User: The target is nucleoid-associated protein D6724_01150 from an Armatimonadota bacterium.

Target sequence: MKIPKGLGNMGAILKQAQEAMKRAENMEKELRNEEVEVEKDGVRVRMNGAGEPLSISIDPSLVNPDELENLEDCLLLALREAHAKSVELRQEKLKEITGDVPLPPGLGL

Starting minibinder: SNKEELEEEIEVLKQLLRFAKFMIELLEEQYETVEEELEEGEVSGEEKEENEEYKEEIKEKIDKYSKMYDHLQRRLEEVEEELN

The predicted pose of the binder on its target:
Amino acid sequence: MKIPKGLGNMGAILKQAQEAMKRAENMEKELRNEEVEVEKDGVRVRMNGAGEPLSISIDPSLVNPDELENLEDCLLLALREAHAKSVELRQEKLKEITGDVPLPPGLGL
Amino acid sequence: SNKEELEEEIEVLKQLLRFAKFMIELLEEQYETVEEELEEGEVSGEEKEENEEYKEEIKEKIDKYSKMYDHLQRRLEEVEEELN
């Protein structure tokens, strides 16, 4: 939609609002294209910014049927850290999107 | 014409109202997400404090967009009365 003339600052604000809303609507797609990676003692986890695990890689030296608890602990730690990093990506993107549009004049009075 | 200008202003105001409402809903969803992680996760005292500060930042933005919404709604009502 074209910005109507004669609206002054309101038209500029509308353009910024439209861009922010479009970016917010695309936020999940953008997050799925961003990745984090964590490694804990031979367990490597890749996760995207939407919190979806993408891959797990395990060093064969950790595969011991008599000590499965160690492998399970490493997996849990790696997954929790990867998730925390993905949450940080989401929080930063939302902060950018929701902080970009200035208030119309008169609201700050 | 004055009527055409008012109709254009109404359209802009409606889009800004949709924007403000959308931002409020997005921020409220994020607020709930942070609360759920604080309840379910084992978080350190420092991590808990940082998340509480983040929640306050979210509340401030919700207040910002709520005030924007209220102002725009009043302006829309005024313009619609003038048109009709």

Model: Every structure and binding effect discussed here is computed, not measured.

User: Which way does affinity move with Q30L, K64Q and L72P?

Model: Downward, as predicted, so the starting design remains the current lead. Binder Gln30 in helix 1 originally touches target Leu94, and Lys64 in helix 2 touches target Leu103. The variant has no reliable pose. Proline may disrupt helix 2, though its effect isn't isolated.

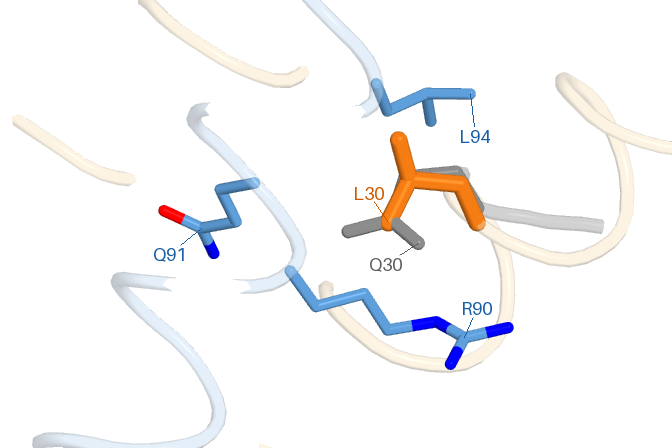
Q30L on the earlier pose near target Arg90, Gln91 and Leu94, with the old side chain gray, the new one orange and the target blue. Each close-up shows one of several predicted models, with close polar atoms joined by dashes; the text follows the consensus of the predictions, so the two can differ.

User: Is the design with Q15N and F19W better, worse or the same?

Model: Far worse in the prediction. In the current lead's helix 1, Gln15 hydrogen-bonds to target Gln18, and Phe19 rests against target Ala17, Met21 and Val101. The variant cannot be placed with confidence, perhaps because tryptophan is too bulky.

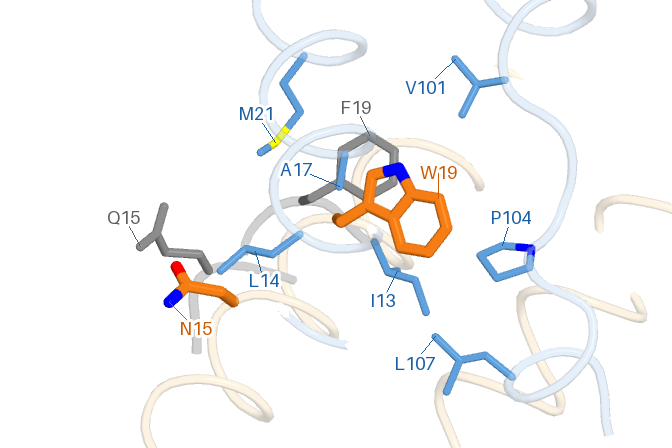
F19W and Q15N near target Leu14, Ala17, Met21 and Val101.

User: Which binds more tightly, the current lead or a design with V12I, L16F and F19M?

Model: The current lead, by a wide predicted margin. Its Val12 and Leu16 share target Met10 and Leu14, forming a nonpolar stripe with Phe19. The replacements are also nonpolar yet give no dependable pose, suggesting that shape matters.

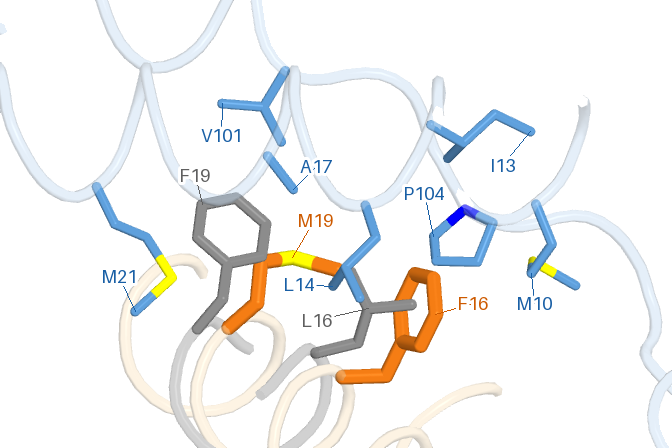
L16F and F19M near target Met10, Ile13, Leu14 and Met21.

User: Do L13Y and H71D leave binding better or worse?

Model: Better, by prediction, and both carry forward. Binder Tyr13 reaches target Leu7, where leucine had no steady contact. In helix 2, Asp71 keeps histidine's contact with target Leu107 and adds a hydrogen bond to the backbone of target Gly108. Either gain could outweigh binder Leu16 losing target Met10.

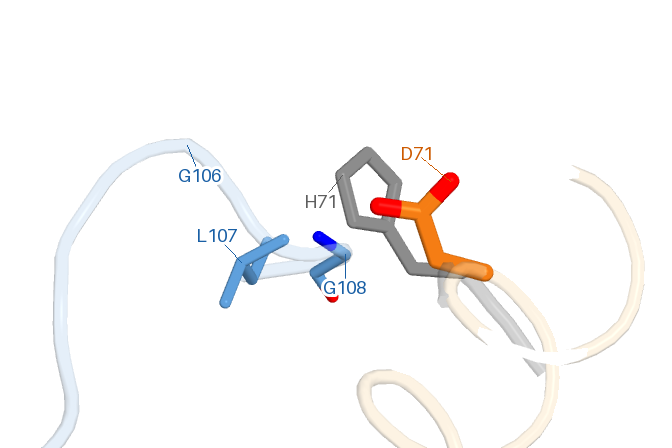
H71D beside target Gly106, Leu107 and Gly108.

User: Is the combination of L27Y, Q30E and M68F an upgrade?

Model: No, a predicted downgrade. Binder Tyr27 adds a hydrogen bond to target Thr98, while Glu30 gives up glutamine's bond there and pairs with target Arg90. Binder Phe68 gains target Leu103 and Pro104. The cost may lie nearby: binder Glu29 loses its Arg90 salt bridge, and binder Leu26 leaves Thr98.

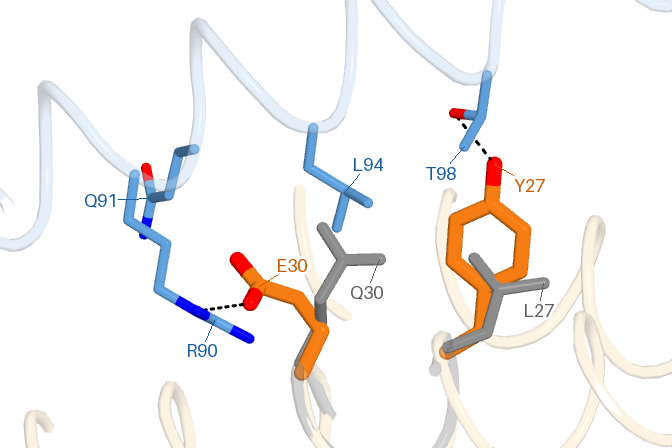
Q30E and L27Y near target Arg90, Leu94 and Thr98, with the old binder laid onto the new pose.

User: What do E11A and L27Y do to the interaction?

Model: They are expected to loosen it. Binder Ala11 loses glutamate's contact with target Met1. Where binder Leu27 simply touched target Thr98, tyrosine hydrogen-bonds to it and to the target's Leu94 backbone. The pose shifts, possibly to accommodate the ring.

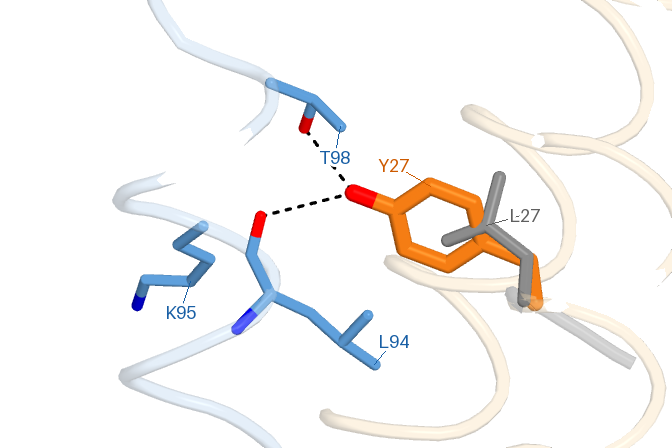
L27Y near target Leu94, Lys95 and Thr98, with the old binder laid onto the new pose.

User: Where does affinity go with Q15E, Q30E and E37K?

Model: Upward in the prediction, making this the current lead. Binder Glu30 trades its predecessor's hydrogen bond to target Thr98 for a salt bridge with target Arg90. Binder Glu15 keeps target Leu14 but loses Met1 and Gln18, while binder Lys37 only grazes target Val87. The charge pair plausibly helps, but no change is tested alone.

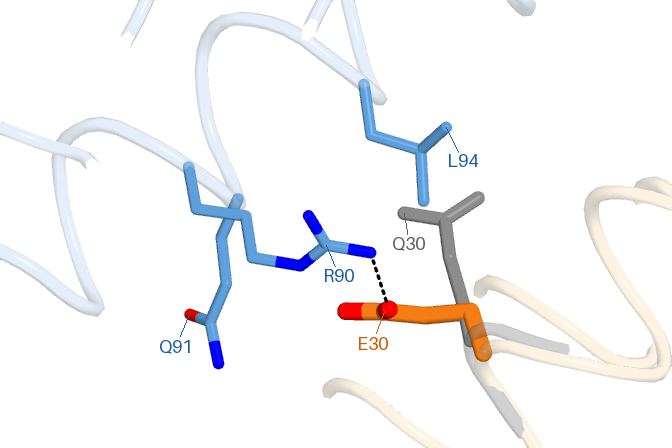
Q30E near target Arg90, Gln91 and Leu94, with the old binder laid onto the new pose.

User: Is the design with E9M and K61S better, worse or the same?

Model: About the same computationally, so neither change is kept. Binder Met9 loses glutamate's contact with target Leu7. In helix 2, the short Ser61 lacks lysine's hydrogen bonds to target Thr98 and the Lys95 backbone, which suggests those bonds are dispensable.

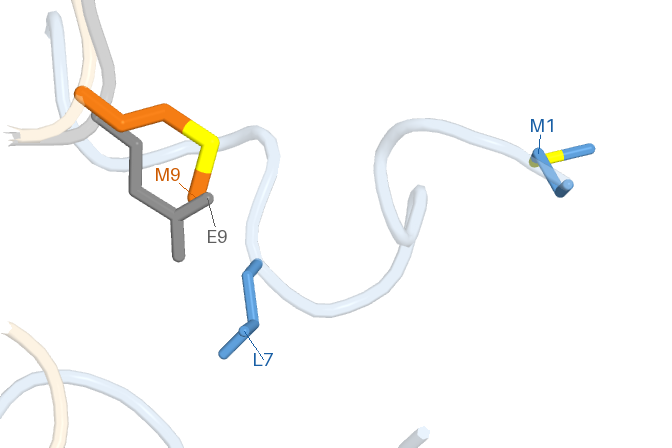
E9M near target Met1 and Leu7.

User: Which binds more tightly, the current lead or a design with M23L, K67R and R75Y?

Model: The current lead is predicted to, by far. Its Met23 lies against target Ala20, Met21 and Thr98, whereas branched leucine only brushes target Ile97 and Thr98. In helix 2, Arg67 loses target Leu109, and Tyr75 loses arginine's hydrogen bond to the target's Gly106 backbone. Any of these losses could contribute.

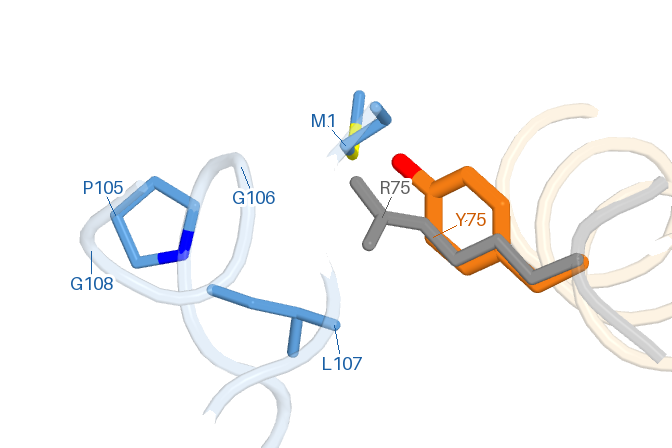
R75Y near target Gly106, Leu107 and Gly108.

User: Do F19N, F22G and E30L leave binding better or worse?

Model: Neither; modelled binding is about equal, and the current lead stays. Binder Asn19 replaces the ring with a hydrogen bond to the target's Leu14 backbone, while Gly22 surrenders most of phenylalanine's packing. Binder Leu30 loses the salt bridge but lies along target Gln91, Leu94 and Lys95. A shifted pose may compensate.

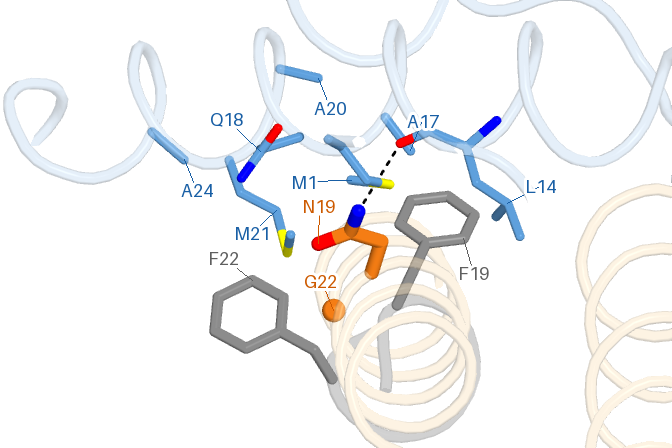
F19N and F22G near target Leu14, Gln18, Met21 and Ala24.

User: Is L16R with F19A an upgrade?

Model: No, a large predicted downgrade, with no trustworthy pose. Binder Leu16 and Phe19 normally cover target Leu14, Ala17, Met21 and Val101. Adding a charge while removing a ring probably suits that oily surface poorly.

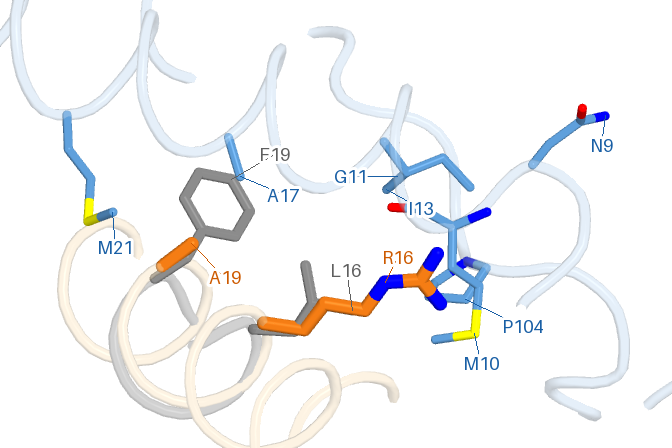
L16R and F19A on the earlier pose near target Met10, Ile13, Ala17 and Met21.

User: What do V12A, Y13R and F19M do to the interaction?

Model: They greatly loosen it in the model, and the binder sits differently. Its positions 12 and 13 leave target Leu7, Met10 and Leu14 for Leu94. Binder Arg13 pairs with target Glu28 but approaches the like-charged Arg90, while binder Met19 retains target Met21 and Val101. Losing nonpolar bulk early in helix 1 may unseat it.

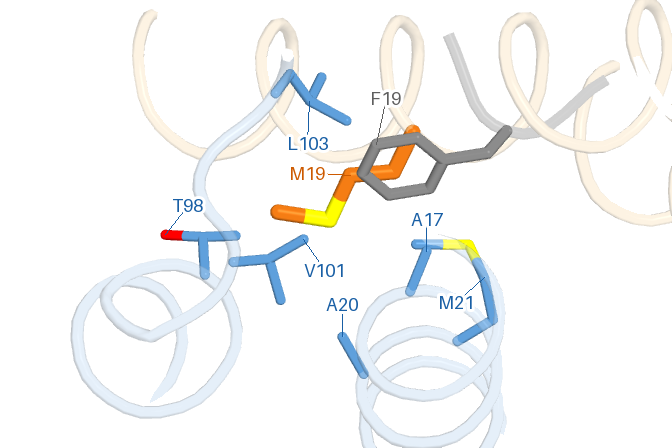
F19M near target Met21, Thr98, Val101 and Leu103.

User: Which way does affinity move with E15I, F22L and K61Y?

Model: Predicted affinity stays about level, so none is kept. Binder Ile15 adds target Met1 and Gln18, and binder Leu22 keeps target Met21 and Ala24 but drops Glu25. Binder Tyr61 exchanges lysine's hydrogen bonds for contact with target Gly99. Gains and losses may cancel.

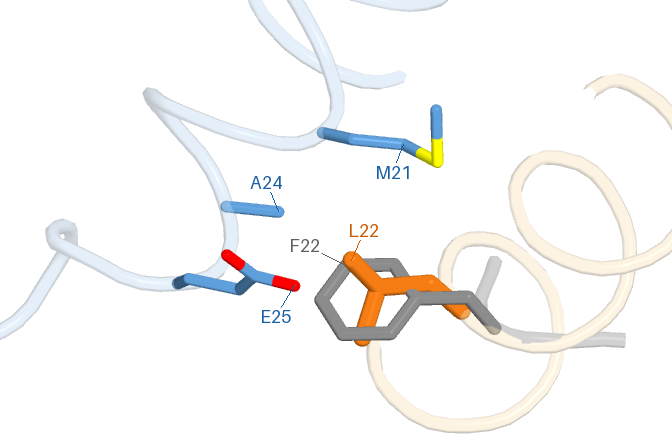
F22L beside target Met21, Ala24 and Glu25.

User: Is the design with E5D and L27E better, worse or the same?

Model: Far worse, by prediction. Binder Asp5 merely skims target Pro4. Binder Glu27 replaces leucine's packing against target Thr98 with a hydrogen bond, and binder Met23 loses target Ala20. That bond may not repay the cost of taking a charge out of water.

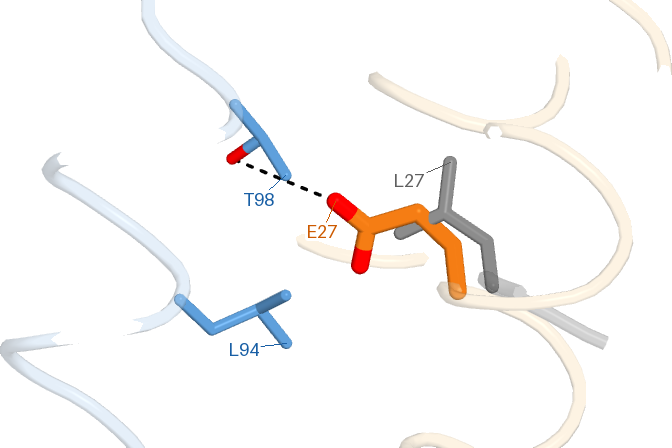
L27E beside target Leu94 and Thr98.

User: Which binds more tightly, the current lead or a design with Y13I, F19I and R75V?

Model: Neither; their predictions look equivalent, and the current lead stands. Binder Ile19 keeps target Ala17 and Met21, exchanging Val101 for Gln18, so a ring seems optional here. Binder Ile13 and Val75 lose their predecessors' contacts, perhaps offset by binder Tyr65 gaining target Val101 and Leu103.

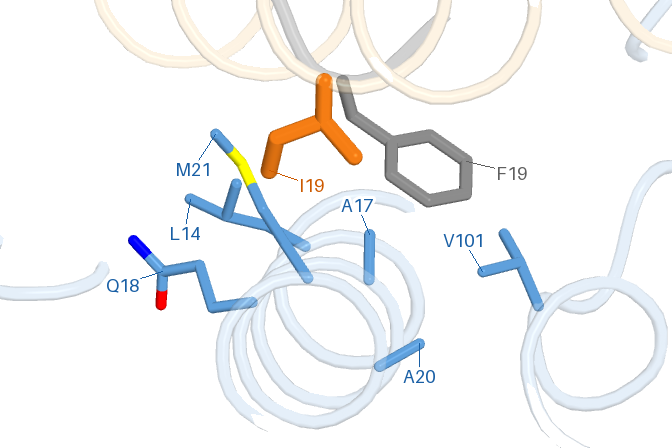
F19I near target Ala17, Gln18, Met21 and Val101.

User: Do E9F, L16M and M23R leave binding better or worse?

Model: Much worse in the prediction, and no convincing pose emerges. In the current lead, Glu9 touches target Leu7, Leu16 meets target Leu14, and Met23 spans target Ala20, Met21 and Thr98. Arginine may fit that largely nonpolar site badly, though the other changes could matter too.

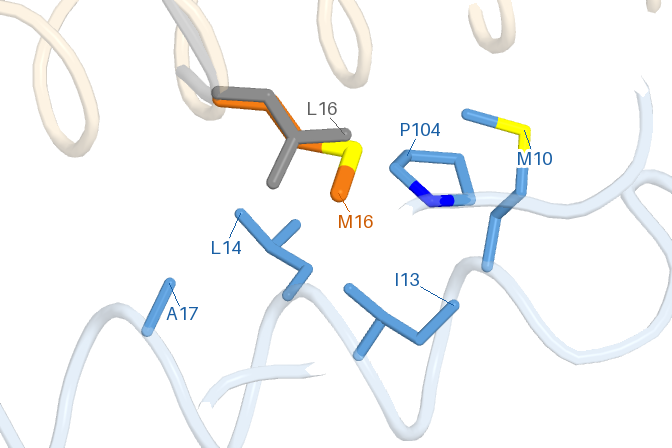
L16M on the earlier pose near target Met10, Ile13 and Leu14.

User: Is the combination of E11A, F22V and M68F an upgrade?

Model: Yes, a predicted upgrade, and it becomes the current lead. Binder Ala11 gains target Met1, while Val22 keeps only target Met21 and Phe68 only target Leu103. Nearby, binder Phe19 gains target Ala20, and binder Met23 gains target Ile97. The central residues may settle better, but the contacts don't single out a cause.

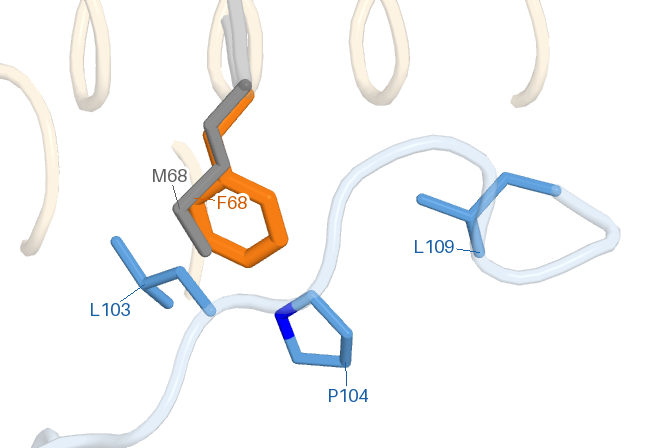
M68F near target Leu103, Pro104 and Leu109.

User: What do L27Y, K64A and R74K do to the interaction?

Model: They loosen it in the model. Binder Tyr27 adds a hydrogen bond to the target's Thr98 backbone, Ala64 touches target Pro104 instead of Leu103, and Lys74 grazes target Leu109. The pose shifts, and binder Phe19 and Met23 both lose target Ala20, again suggesting that tyrosine disturbs its neighbors.

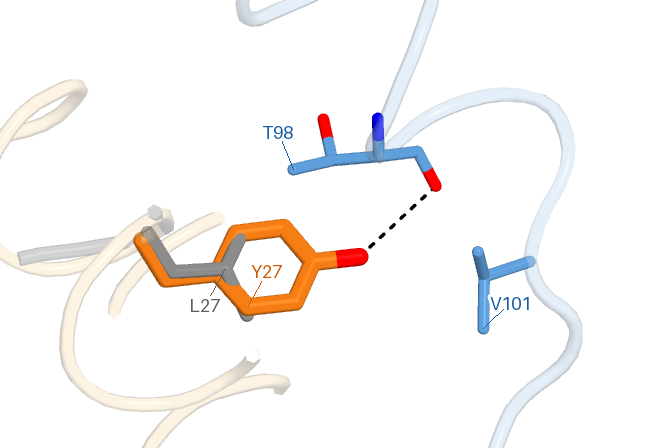
L27Y near target Thr98 and Val101, with the old binder laid onto the new pose.

User: Which design is best overall?

Model: The one carrying E11A, L13Y, Q15E, F22V, Q30E, E37K, M68F and H71D. It is predicted to bind far better than the start, with a confidently modelled interface.

Final sequence: SNKEELEEEIAVYKELLRFAKVMIELLEEEYETVEEKLEEGEVSGEEKEENEEYKEEIKEKIDKYSKFYDDLQRRLEEVEEELN

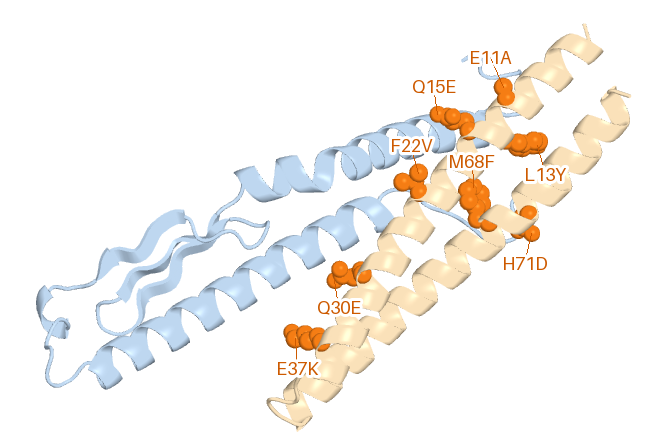
The final complex, with the target pale blue, the binder pale orange and the changed side chains as orange spheres.

User: What does this target want from a binder?

Model: The predictions favor a nonpolar stripe on binder helix 1: Val12 and Leu16 against target Leu14, Phe19 against target Ala17, Met21 and Val101, Met23 and Leu27 against target Thr98, and Leu26 against target Leu94. At its edge, acidic Glu30 pairs with target Arg90. From helix 2, aromatic Tyr65 and Phe68 cover target Leu103.

Binder positions 22 and 61 appear permissive, and position 19 accepts isoleucine or asparagine in some combinations. The predictions disfavor designs that replace Leu16 or Met23, or put tyrosine or glutamate at 27, even when a hydrogen bond is gained. Because the changes come in groups, each of these preferences remains an inference.